# Designing an antibody Fv against a DUF493 protein

The target is a DUF493 domain-containing protein from Desulfuromonas sp.

Target sequence: MTDSAVPEIEFPCDYTFKAFGPGNAGDAFRLAVKEAVNRSANCPDDAIRVRLSSGGKYSCVSALTHLTSKEQLYTIYRNLKSIDGLVYLL

Starting Fv, numbered sequentially along each chain: VH: QVQLVQSGAEVKKPGASVKVSCKASGYTFIIYTISWVRQAPGQGLEWMGWIRAIIDQTSYNQKLQGRVTMTTDTSTSTAYMELRSLRSDDTAVYYCARMAQPGTDDFAYWGQGTLVTVSS VL: DIVMTQSPDSLAVSLGERATINCKSSQSIHNDDDNFKTLTWYQQKPGQPPKLLIYWISTRLSGVPDRFSGSGSGTDFTLTISSLQAEDVAVYYCQSLDLLTYTFGQGTKLEIK

Predicted structure:
Amino acid sequence: MTDSAVPEIEFPCDYTFKAFGPGNAGDAFRLAVKEAVNRSANCPDDAIRVRLSSGGKYSCVSALTHLTSKEQLYTIYRNLKSIDGLVYLL
Amino acid sequence: QVQLVQSGAEVKKPGASVKVSCKASGYTFIIYTISWVRQAPGQGLEWMGWIRAIIDQTSYNQKLQGRVTMTTDTSTSTAYMELRSLRSDDTAVYYCARMAQPGTDDFAYWGQGTLVTVSS
Amino acid sequence: DIVMTQSPDSLAVSLGERATINCKSSQSIHNDDDNFKTLTWYQQKPGQPPKLLIYWISTRLSGVPDRFSGSGSGTDFTLTISSLQAEDVAVYYCQSLDLLTYTFGQGTKLEIK
Repeated sequence: MTDSAVPEIEFPCDYTFKAFGPGNAGDAFRLAVKEAVNRSANCPDDAIRVRLSSGGKYSCVSALTHLTSKEQLYTIYRNLKSIDGLVYLL
Repeated sequence: QVQLVQSGAEVKKPGASVKVSCKASGYTFIIYTISWVRQAPGQGLEWMGWIRAIIDQTSYNQKLQGRVTMTTDTSTSTAYMELRSLRSDDTAVYYCARMAQPGTDDFAYWGQGTLVTVSS
Repeated sequence: DIVMTQSPDSLAVSLGERATINCKSSQSIHNDDDNFKTLTWYQQKPGQPPKLLIYWISTRLSGVPDRFSGSGSGTDFTLTISSLQAEDVAVYYCQSLDLLTYTFGQGTKLEIK
């Protein structure tokens, strides 16, 4: 069995940030995620997806973002971590 | 080439603690999740938890509740798993593993394993 | 927590024949869920750490021979080796993900008959 097939992340690349927040916040959590990403990137609305948990308890926001450096990635994670109401961040 | 190199085998008495290290190389350490998985002799795999260094976030198997702590030292690219209040049924090979991509759900790279033996 | 049960516990198959390993979950699994549920298959040879084979139920990791395939839905999942080779002797594990929590099946030992 050959071992080789997982490419390392290289920049530039497309990267999906996934953040979990409260399911009852309406659009507020999505907007917070968008703002946090867009402090250093350009992630338009059509690159952002929102899903609710089956019981509506959590909101998962996915933001597909074009990244040009690992420093940009670090900055975006730091910004996302500081969102009020963040439950998990992937 | 991605490598995960773990600390050497340990022999412990019941009630003690063990801290296993996992030194990573060949990739940007902070952006990938590290999981810990153990395997008792002749038994299957048991997921223990994971740590994501970039945001200092952890998730632990509830069966190990209160006994496990996972940490990282990003300056040395090293992950640690500490298991406390050891019992004889904690005798196992302990593996660290890195996810395939940031934020994915599969364990693509594995350390060589660390045998921890708990005996009186 | 999801409980993962594999069958059989061990399996002997002649070279070149089809091997089938089953995995049942206590809860329904699908790849596209707000609970982030999915299923993964690993191969482990004696004295070695596990090796990733198949993720997202049916997606073969690049470099894994195409004789390996994964399938299934709901609570029933299958790893198939279409033509068993000598190097396929190993223990195979399924693994579920349910939100940030992972659970392995107990393993299935595959041997040459």

All structures and outcomes here are computational predictions, unconfirmed by experiment.

## 1. CDR-H2 and CDR-L3

The mutant combining heavy-chain I54V with light-chain L99V/L100F ranks worse than the starting design, which remains the incumbent. The shorter heavy-chain V54 keeps target Y77 but loses Y74. Light-chain V99 still meets target F20, while F100 keeps Y88 and trades L90 for F20, Y58 and V87. Lost helix packing may matter, but the mutations cannot be separated.

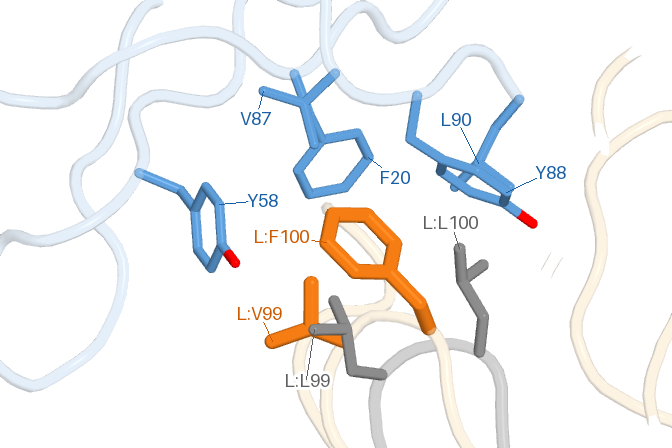
Light-chain L99V/L100F near target F20, Y58, V87, Y88 and L90, with old side chains gray, new ones orange and target residues blue. Dashes in these pictures mark polar contacts in a single prediction; some don't hold up in repeat predictions, and the text doesn't count them.

## 2. CDR-H1

Heavy-chain Y32K ranks about the same. The tyrosine hydrogen-bonds to target E8 and the I9 backbone and packs against I9; lysine finds no lasting partner. The pose shifts, heavy-chain I31 moves from target L73 and Y74 to I9, and heavy-chain R98 loses its salt bridge to E8. These contacts appear replaceable, but the incumbent stays.

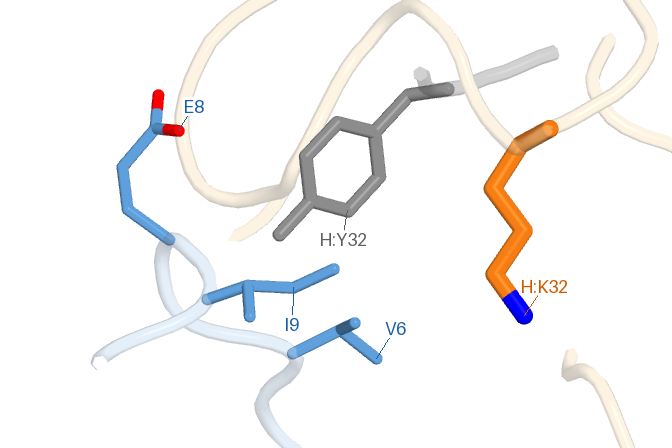
Heavy-chain Y32K near target V6, E8 and I9.

## 3. CDR-H2, CDR-H3 and CDR-L3

With heavy-chain I54L/Q101A and light-chain L100R, the modelled interaction gets far weaker. No reliable pose emerges, so only the old contacts can guide us. Heavy-chain Q101 hydrogen-bonds to the target P7 backbone, which an alanine side chain cannot do. Heavy-chain I54 rests on target Y74 and Y77, and light-chain L100 on Y88 and L90, a hydrophobic patch plausibly ill-suited to arginine.

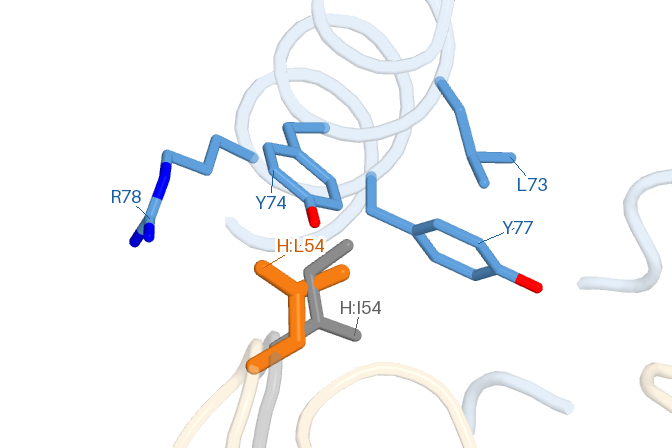
Heavy-chain I54L near target L73, Y74, Y77 and R78.

## 4. CDR-H2

Heavy-chain R52M/D56G/Q57K ranks far worse, and its placement is uncertain. In the incumbent, R52 hydrogen-bonds to target Y15 and Y77 and lies against L90, while D56 and Q57 only graze the target. Methionine cannot supply those hydrogen bonds, a likely cost, although the other mutations may contribute.

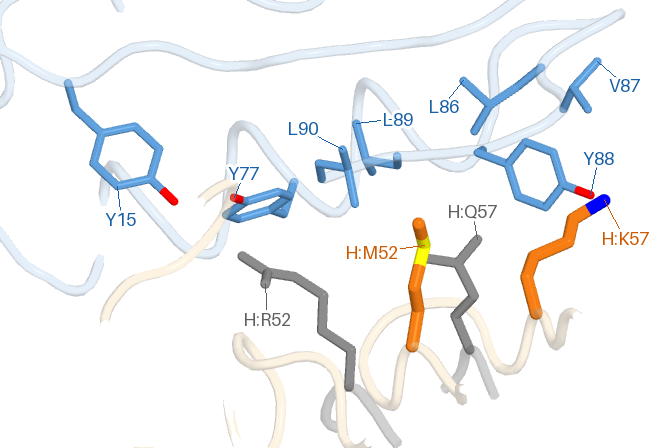
Heavy-chain R52M/Q57K near target Y15, Y77 and V87 to L90.

## 5. CDR-H2 and CDR-L2

Heavy-chain I55M/D56G with light-chain L61K weakens the modelled interaction. Heavy-chain I55 has the most to lose: it packs against target Y77, K81 and L89, with a backbone hydrogen bond to K81. Heavy-chain D56 and light-chain L61 are peripheral. A long, flexible methionine may fit poorly, but there is no dependable pose to check.

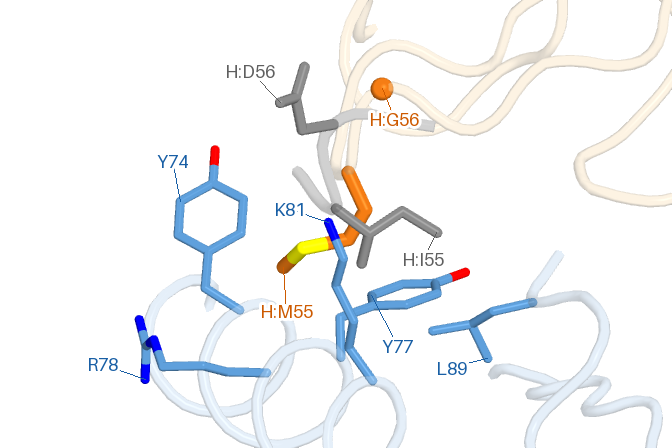
Heavy-chain I55M/D56G near target Y77, K81 and L89.

## 6. CDR-H3 and CDR-L1

Heavy-chain R98N/Y109F plus light-chain F36L leaves the ranking essentially unchanged and is not adopted. The heavy-chain mutations remove a salt bridge to target E8 and a hydrogen bond to the V6 backbone. Light-chain L36 keeps target F20 but loses C60. As the pose shifts, heavy-chain Y32 also releases E8 and I9, while I31 picks up I9. Again, polar contacts with the target's N-terminal loop look negotiable.

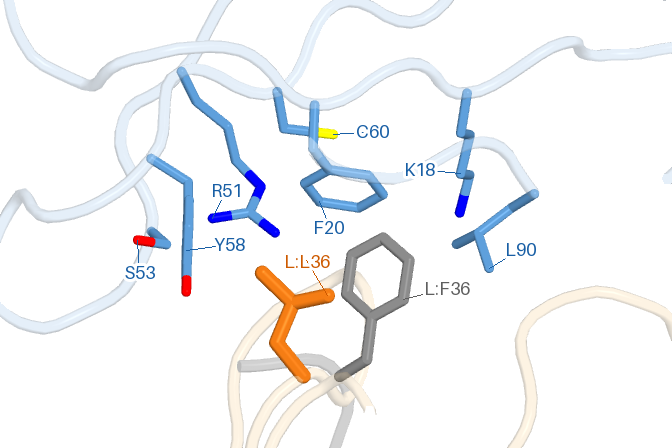
Light-chain F36L near target K18, F20, R51 and C60.

## 7. CDR-H2

Heavy-chain I55L ranks worse. The model cannot place this mutant with confidence. Leucine matches isoleucine in size and hydrophobicity but branches farther from the backbone, which suggests that the site formed by target Y77, K81 and L89 is sensitive to shape.

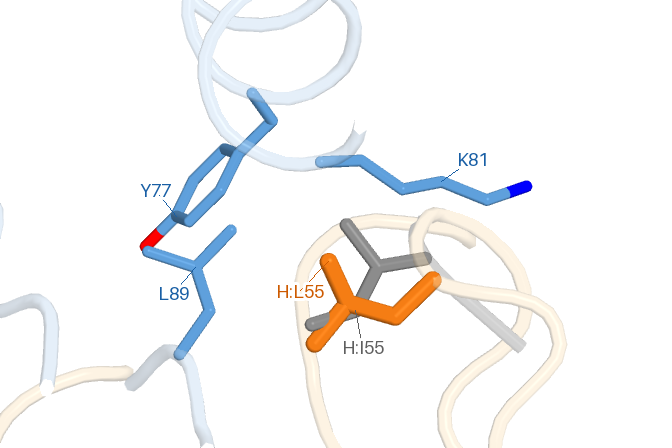
Heavy-chain I55L near target Y77, K81 and L89.

## 8. CDR-H2

Heavy-chain I55V makes the modelled interaction far stronger and becomes the incumbent. Valine keeps target Y77 and L89 but gives up K81. Its heavy-chain neighbors gain: W50 packs against target L90, D56 forms a salt bridge with K81, and Q57 hydrogen-bonds to the V87 backbone. Valine retains isoleucine's β-branch with one carbon fewer, which probably lets the whole loop seat better.

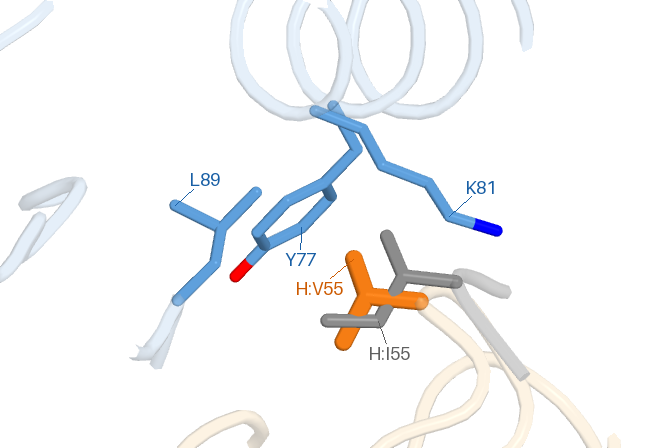
Heavy-chain I55V near target Y77, K81 and L89.

## 9. CDR-H1, CDR-H3 and CDR-L3

Against the new incumbent, heavy-chain T33Q/G103D with light-chain L100F ranks far worse. Heavy-chain Q33, like the threonine, has no stable contact, while D103 gains a salt bridge to target K18. However, the pose shifts: light-chain position 100 exchanges target F20 and L90 for V87, and heavy-chain I31 leaves Y74. The new charge pair apparently cannot offset the disturbed packing.

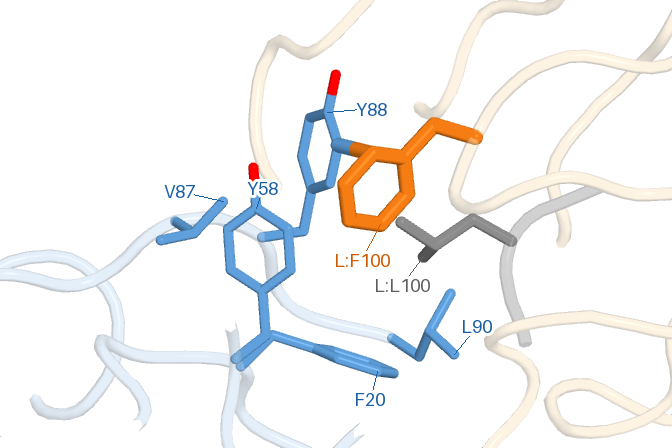
Light-chain L100F near target F20, Y58, V87, Y88 and L90.

## 10. CDR-L1 and CDR-L3

Light-chain D33E/F36G/L100F ranks better, and all three mutations join heavy-chain I55V in the incumbent. Light-chain position 33 swaps a salt bridge with target R49 for a backbone hydrogen bond with K18. Glycine at 36 abandons packing against target K18, F20, R51 and C60. F100 keeps the leucine's contacts with target F20, Y88 and L90 and adds Y58. Heavy-chain V55 gains a backbone hydrogen bond with target K81.

Removing one phenylalanine may make room for the other, since both positions contact F20. Still, L100F also appears in two worse-ranking mutants, and no mutation here is tested alone.

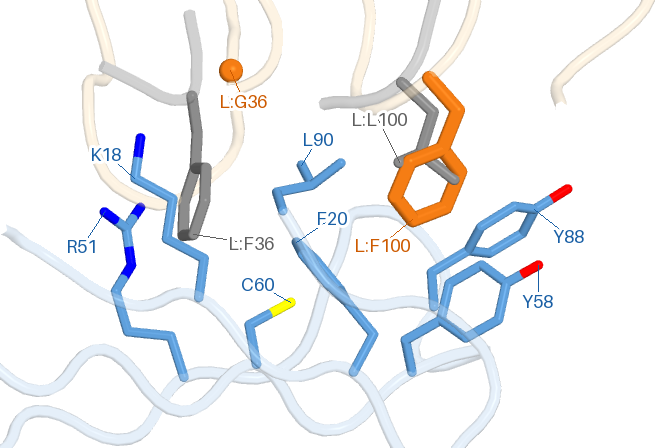
Light-chain F36G/L100F near target K18, F20, Y58, Y88 and L90.

## 11. CDR-H3

Heavy-chain G103D, now on its own, ranks far worse. Glycine just brushes target L90, whereas aspartate presses against Y15, this time without a salt bridge. Heavy-chain T104 loses target L90, and V55 loses its bond to K81. Both mutants carrying this aspartate fare badly, so the loop probably needs glycine's small size or flexibility.

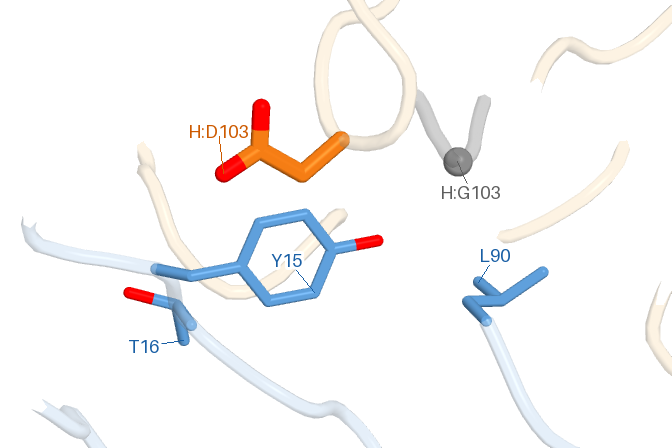
Heavy-chain G103D near target Y15, T16 and L90.

## 12. CDR-H3

The modelled interaction gets much weaker with heavy-chain D105R. The aspartate has no persistent target contact; arginine reaches L90. The pose shifts, with heavy-chain W50 losing target L90 and Y32 losing I9, although R52 gains contacts. The bulky, oppositely charged side chain may intrude on an already occupied site.

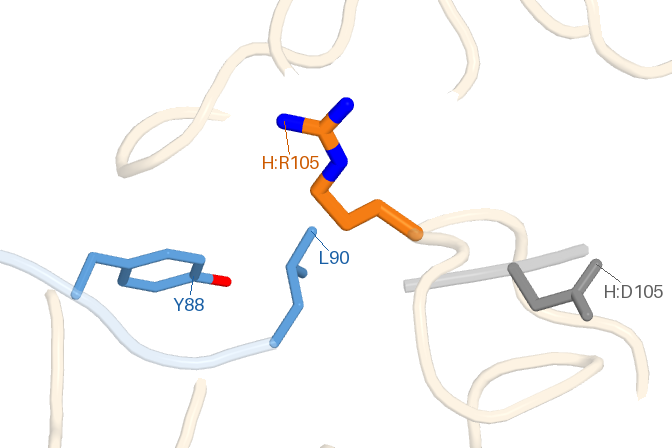
Heavy-chain D105R near target Y88 and L90.

## 13. CDR-H1, CDR-H2 and CDR-L3

Heavy-chain T28H/V55N with light-chain F100N ranks far below the incumbent. No trustworthy pose is available. Heavy-chain T28 only skims target K70 and Y74, but V55 and light-chain F100 both sit on hydrophobic patches. Polar asparagines would be expected to cover those poorly, though their separate costs are unknown.

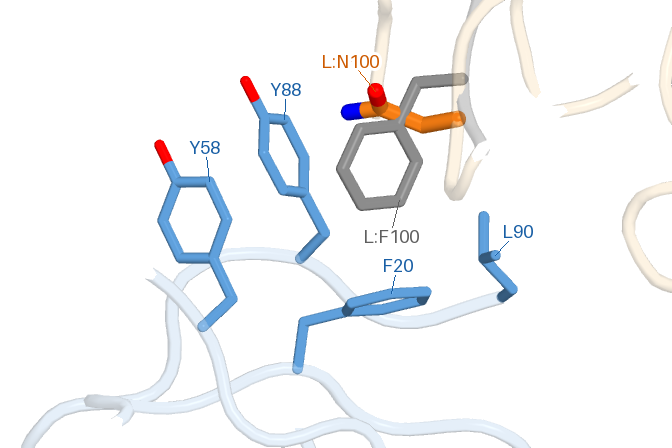
Light-chain F100N near target F20, Y58, Y88 and L90.

## 14. CDR-H1

Heavy-chain T33Q alone ranks worse. Threonine makes no regular target contact, and the longer glutamine scarcely reaches L90. Heavy-chain T28 and R52 gain hydrogen bonds to target K70 and Y15, while Y32 loses its packing on I9 and V55 its bond to K81. This mixed exchange does not clearly explain the decline.

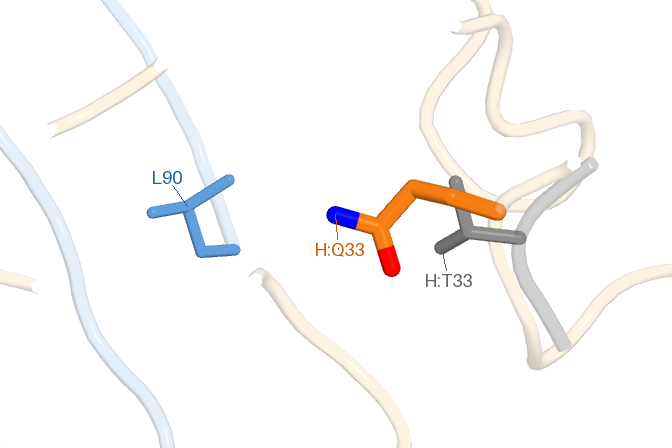
Heavy-chain T33Q near target L90.

## 15. CDR-L1

Light-chain N35G weakens the modelled interaction. Asparagine lightly touches target R51, L52, S53 and C60; glycine has only a glancing contact with K18. Such faint contacts explain little, but a second glycine beside light-chain G36 might make the loop too flexible.

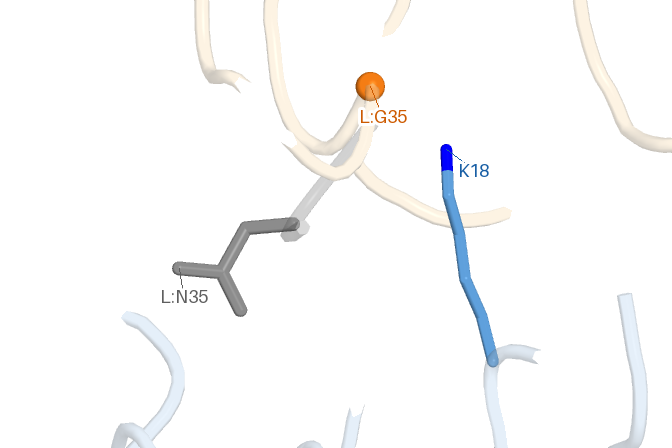
Light-chain N35G near target K18, with the old binder superimposed on the new pose.

## The final design and what the predictions favor

The best design is mutant 10, carrying heavy-chain I55V and light-chain D33E/F36G/L100F. It ranks far better than the start, with a confidently predicted interface.

Final sequence: VH: QVQLVQSGAEVKKPGASVKVSCKASGYTFIIYTISWVRQAPGQGLEWMGWIRAIVDQTSYNQKLQGRVTMTTDTSTSTAYMELRSLRSDDTAVYYCARMAQPGTDDFAYWGQGTLVTVSS VL: DIVMTQSPDSLAVSLGERATINCKSSQSIHNDEDNGKTLTWYQQKPGQPPKLLIYWISTRLSGVPDRFSGSGSGTDFTLTISSLQAEDVAVYYCQSLDLFTYTFGQGTKLEIK

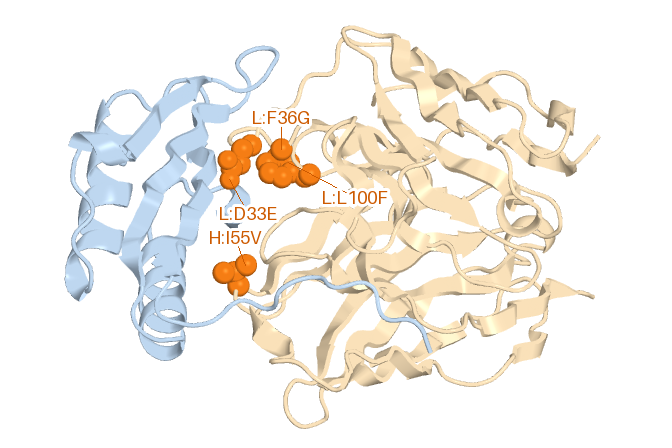
The final complex, with the target pale blue, the binder pale orange and side chains that differ from the start as orange spheres.

The predictions favor hydrophobic cover on two target patches. Around the helix, heavy-chain I30, I31 and I54 cover Y74, and position 55 meets Y77 and L89. A small, β-branched valine suits that position best among the residues tried, giving the clearest single gain. On the strands, light-chain L99 and F100 cover F20 and Y58, while F100 and heavy-chain W50 share Y88 and L90. Phenylalanine at 100 is favored only in the combination with light-chain D33E/F36G.

Polar contacts surround these patches. Heavy-chain R52 hydrogen-bonds to target Y77 and the L89 backbone, and heavy-chain D56 pairs with K81. Acidic light-chain D32 and D34 meet target R51, with D34 also reaching R49. Contacts with target V6, E8 and I9 appear more adaptable.

The predictions argue against leucine at heavy-chain 55 and, less directly, against polar or charged replacements on the hydrophobic patches. They also favor keeping heavy-chain T33, G103 and D105 and light-chain N35. These residues have little contact with the target, yet each replacement tried ranks worse, even when it adds a contact.